The binder covers the edge of a β-sheet in a VOC domain-containing protein from a Chloroflexota bacterium, along with a neighbouring patch of aromatic and aliphatic side chains and the start of the target's chain.

Target sequence: MIKAVSALRLAVADVERSLNFYKQLGFQEIPGDGPAREVRSNWFRIRLEKRESERGSTGLRVCISVDDVDDYAKHLKSKRIRISREAAGKSEELVIADPDGYSLLFFATKGIAQKGEASHRPRS

Starting binder, a 71-residue minibinder: MTREEAAAIVSRLIEEFQELLEEPEEGERSATAEFADDDGENMHIVTAKVRVPKDGSPPDLELRLEMRRLN

The binder's third strand pairs with the target's backbone from G59 to S65. Its helix runs past the target's S6, L8 and R9, and helix and strands together surround the target's W43. All structures and binding effects described here are computed, and none has been measured.

The first step is L61A, in the binder's third strand, where leucine touches the target's L60 and forms backbone hydrogen bonds with its G59 and R61. Predicted affinity increases greatly, and the mutation is carried forward. Alanine keeps all these contacts, while the binder's S11 gains a hydrogen bond to the target's S6. The smaller side chain may let the strands settle together more easily.

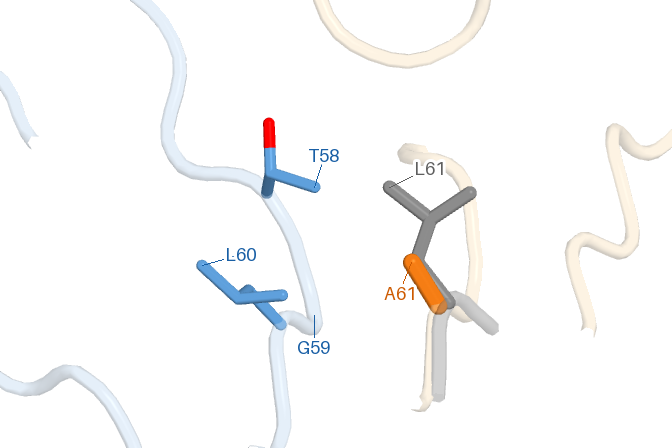
L61A beside the target's T58, G59 and L60, with the old side chain gray, the new one orange and target residues blue. Dashes in these pictures mark polar contacts in a single prediction; only those that persist from model to model count as bonds in the text.

Next come H44K and L63V together. The binder's H44, in the second strand, hydrogen-bonds to the target's W43 and touches S124, while L63 rests against the target's F44 from within the paired strand. This design is much less likely to bind, by the model, and is dropped. No reliable arrangement of the complex emerges, so neither mutation can be singled out.

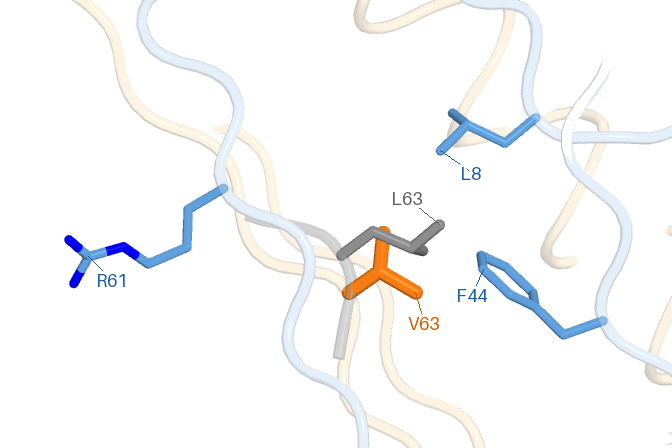
L63V with the target's L8, F44 and R61.

E62D shortens a third-strand glutamate that lies against the target's C63. The modelled interface deteriorates sharply. Aspartate only grazes the target's R61, the binder moves, and its L21 leaves the target's L60. Since the charge is the same, reach is probably what matters here.

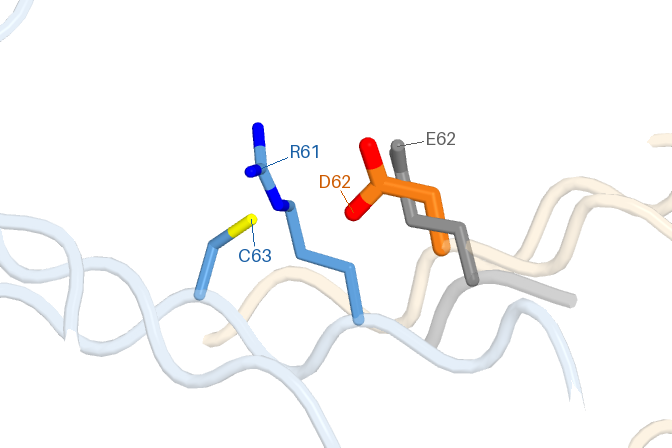
E62D near the target's R61 and C63.

F17E and P59L alter a helix phenylalanine that contacts the target's L8 and L60, and a loop proline that brushes its G59. Predicted binding is severely reduced, and the model cannot place the binder with confidence. A carboxylate between two leucines is a plausible cause, though the loop change may contribute.

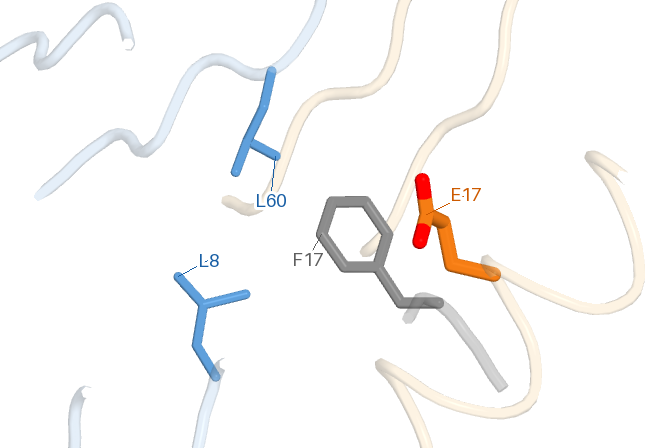
F17E with the target's L8 and L60.

The following step combines F17W, at the same leucine contact, with F35I, in the first strand, where phenylalanine touches the target's M1 and W43. The result is far inferior by the score. Tryptophan still meets both leucines, but isoleucine has no lasting hold on the target, and the binder's L21 loses the target's L60. Either crowding at position 17 or the missing ring at 35 could be responsible.

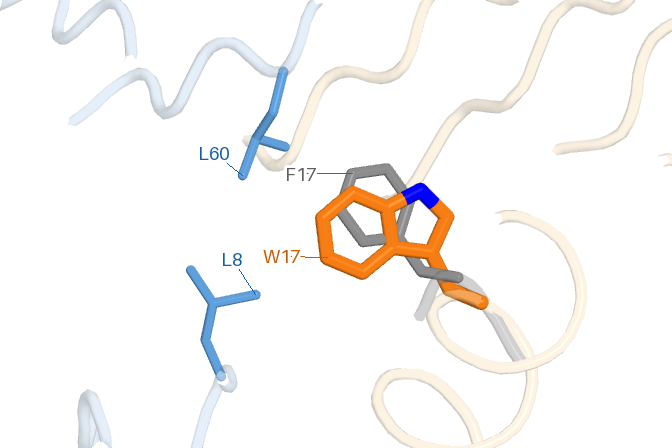
F17W with the target's L8 and L60.

R3Q and E22D lie near opposite ends of the helix. The arginine makes only glancing contact with the target's M1, and the glutamate forms a salt bridge with its R9. The modelled interface improves, and both mutations join L61A in the best design so far. Aspartate preserves the salt bridge, while the binder's Q3 and A7 now lie against the target's I2. A closer fit around that isoleucine may explain the gain, but the credit cannot be divided between the mutations.

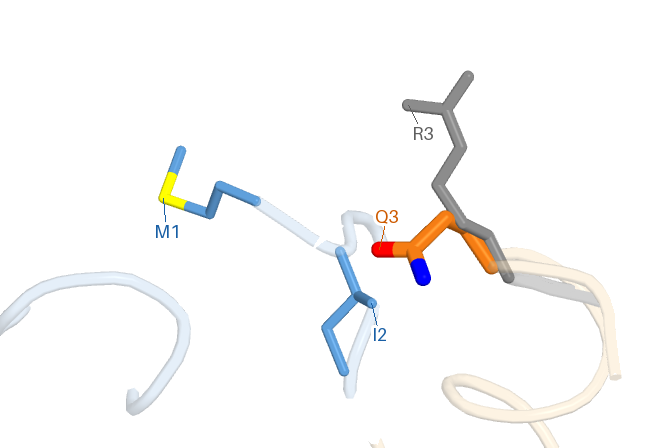
R3Q beside the target's M1 and I2.

F17V is then paired with L65R. The binder's F17 covers the target's L8 and L60; its L65 touches the target's W43 and F44 and makes backbone bonds to C63 and S65. Predicted affinity decreases steeply, and no dependable complex is found. Shrinking one hydrophobic contact and putting a charge into another could each do harm.

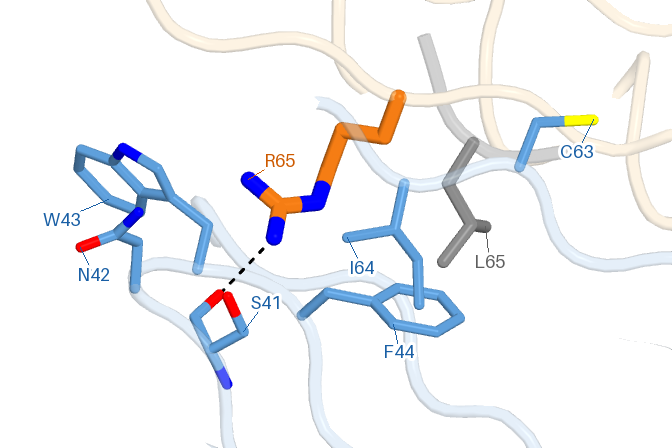
L65R among the target's S41, N42, W43, F44, C63 and I64.

V46I enlarges a second-strand valine that touches the target's W43, and A61S adds a hydroxyl to the alanine beside the target's L60. Predicted binding is essentially unchanged, and the pair is not adopted. Both residues keep their predecessors' contacts. Serine, like alanine, is small, which fits the idea that position 61 favors little bulk.

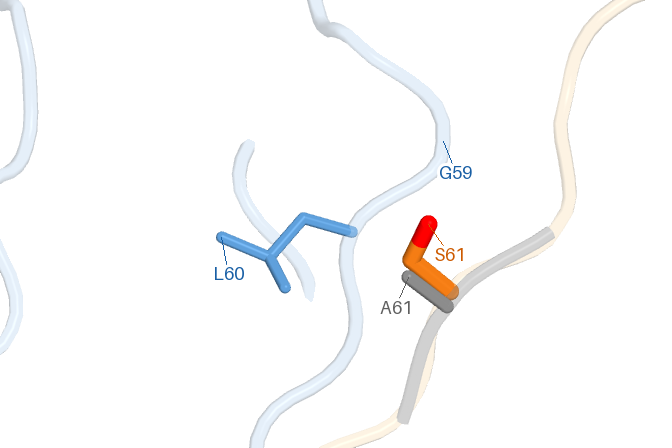
A61S next to the target's G59 and L60.

H44R replaces only the histidine that hydrogen-bonds to the target's W43. The design is inferior by the score. Arginine lies along W43 and bonds to the backbone of the target's S124, but the hydrogen bond to the tryptophan is gone. A compact ring may serve here better than a long, flexible cation, a reading consistent with the earlier lysine variant.

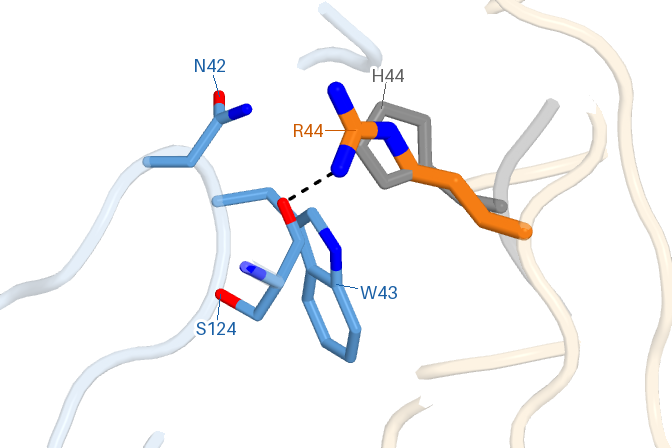
H44R with the target's N42, W43 and S124.

F35V and V46M both border the target's W43, and in the best design so far the phenylalanine also reaches its I2. Predicted affinity decreases. Methionine maintains contact with W43, but valine no longer engages the target consistently, and the binder's Q3 and A7 both lose I2. This suggests that the ring helps organize the patch, although methionine's share in the loss is unknown.

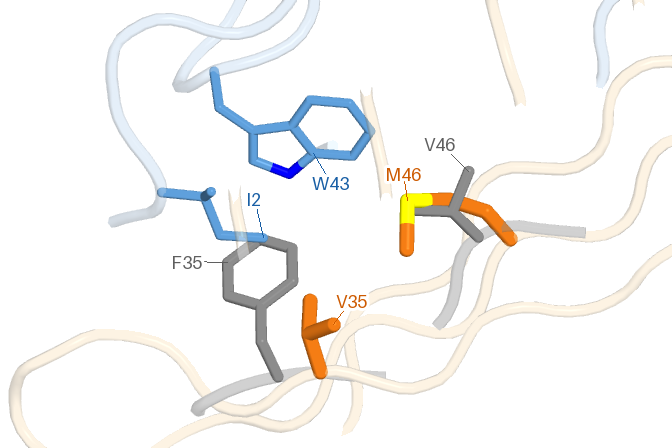
F35V and V46M with the target's I2 and W43.

L63I changes the strand leucine that meets the target's F44, and N71T changes the binder's terminal residue, which has no persistent partner. By the score, the design is about level, and neither mutation is retained. Isoleucine keeps the backbone bonds and touches the target's V62 in place of F44. One hydrophobic contact apparently substitutes for another.

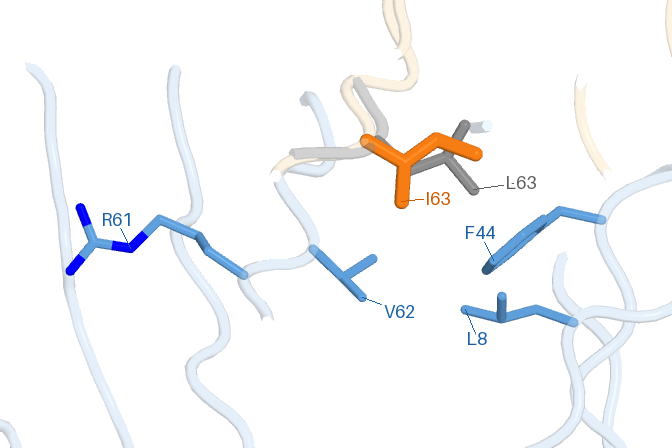
L63I among the target's L8, F44, R61 and V62.

F35H, on its own, replaces the ring that spans the target's I2 and W43. The modelled interface deteriorates greatly. Histidine retains I2 but loses W43, and the binder's Q3 also parts from I2; a new bond from its S11 to the backbone of the target's A4 does not compensate. As isoleucine and valine also failed to hold W43, this position probably needs a large, nonpolar ring.

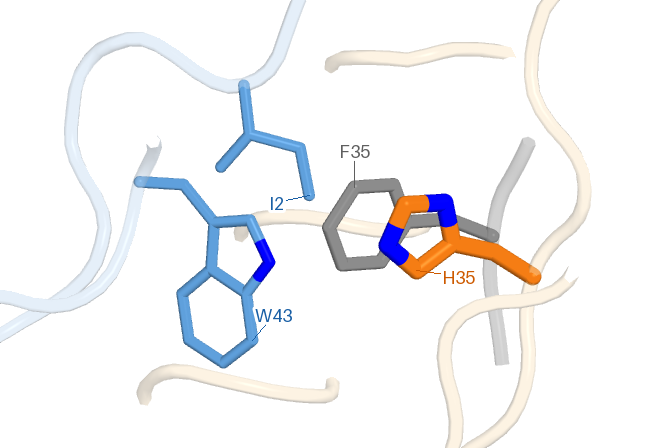
F35H with the target's I2 and W43.

Q3N and E66D each remove a methylene, from the helix glutamine touching the target's I2 and the strand glutamate touching its F107 and T109. This design is less likely to bind, by the model. Asparagine still meets I2, whereas aspartate keeps F107 but falls short of T109. Lost reach at position 66 is a reasonable explanation, though it is not tested alone.

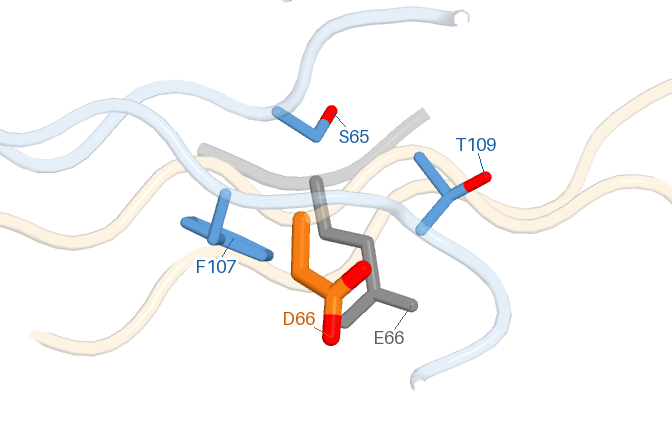
E66D near the target's S65, F107 and T109.

R69T changes an arginine late in the third strand that makes no regular contact with the target. Predicted affinity stays about the same, so the arginine remains. Threonine touches the target's I112 and hydrogen-bonds to its R123, but these peripheral contacts seem to add little.

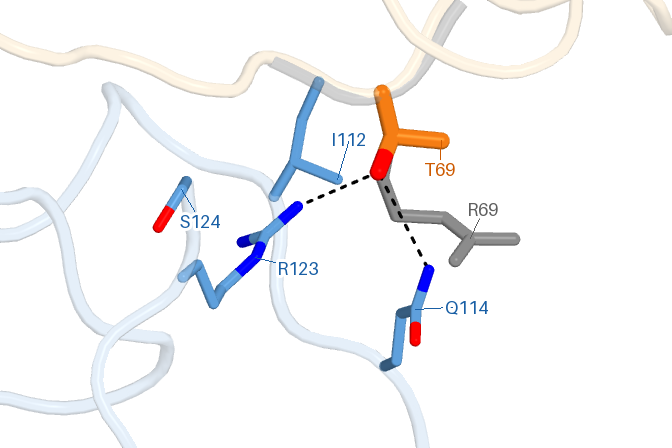
R69T with the target's I112, Q114, R123 and S124.

L65E alters only the leucine set against the target's W43 and F44. Predicted binding is drastically reduced, and the binder finds no well-defined position. Together with the arginine variant, this suggests that the aromatic pair resists a charge of either sign, probably because burying it means stripping away its water.

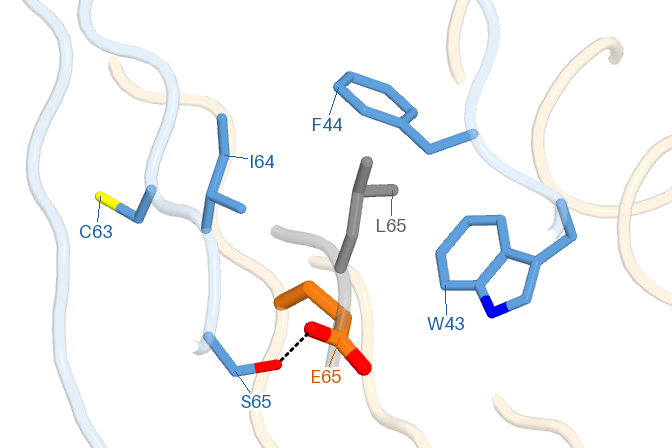
L65E among the target's W43, F44, C63, I64 and S65.

A7E replaces the helix alanine that touches the target's I2. The design is far less likely to bind, by the model. Glutamate forms a salt bridge with the target's R40 and contacts W43, but the binder sits differently, and its Q3, V10 and L21 lose the target's I2, V5 and L60, respectively. The larger, charged side chain seems to gain its new partners at the expense of the helix's overall fit.

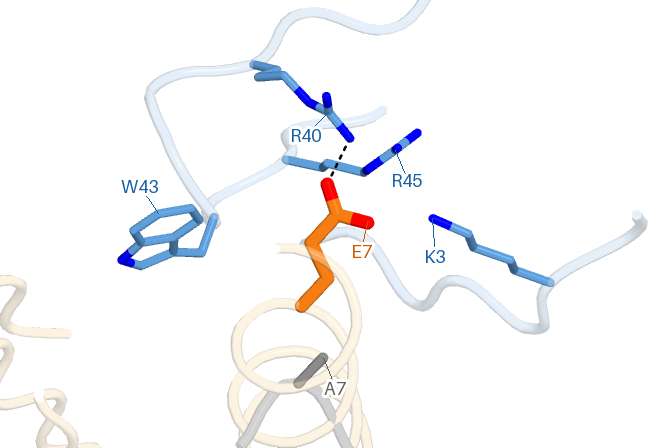
A7E with the target's K3, R40, W43 and R45, the old binder superimposed on the new pose.

The best design overall carries R3Q, E22D and L61A. It is far superior to the start by the score, and its interface is predicted with confidence.

Final binder: MTQEEAAAIVSRLIEEFQELLDEPEEGERSATAEFADDDGENMHIVTAKVRVPKDGSPPDAELRLEMRRLN

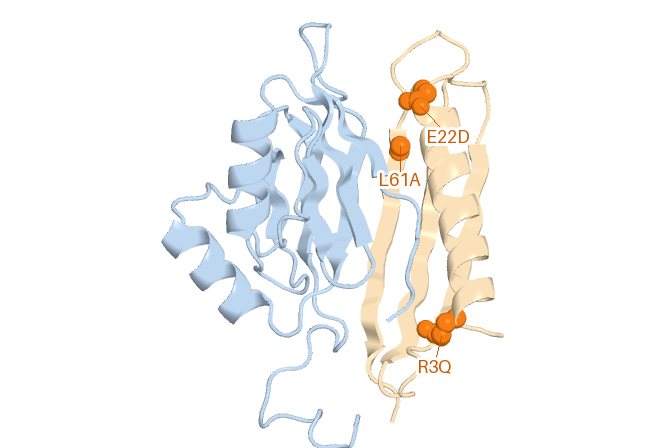
The final complex, with the target pale blue, the binder pale orange and the side chains that differ from the start as orange spheres.

The predictions favor a binder whose strand, at positions 61 to 67, pairs with the target's exposed backbone. Along it, position 61 does best with a small side chain, 62 with the length of glutamate, and 65 with leucine rather than a charged residue. Position 63 appears to accept leucine or isoleucine, and glutamate is tentatively preferred at 66. Around the target's W43, the model favors phenylalanine at binder position 35, a hydrogen-bonding histidine at 44 and an aliphatic residue at 46.

On the helix, the favored design sets Q3 and a small A7 against the target's I2, polar residues beside its S6, and D22 opposite its R9. Phenylalanine at 17 covers the target's L8 and L60, though every substitution there came with a second mutation. The changes to avoid, by these predictions, are charges within the hydrophobic patch, shorter side chains that lose their partners, and new contacts that displace the helix.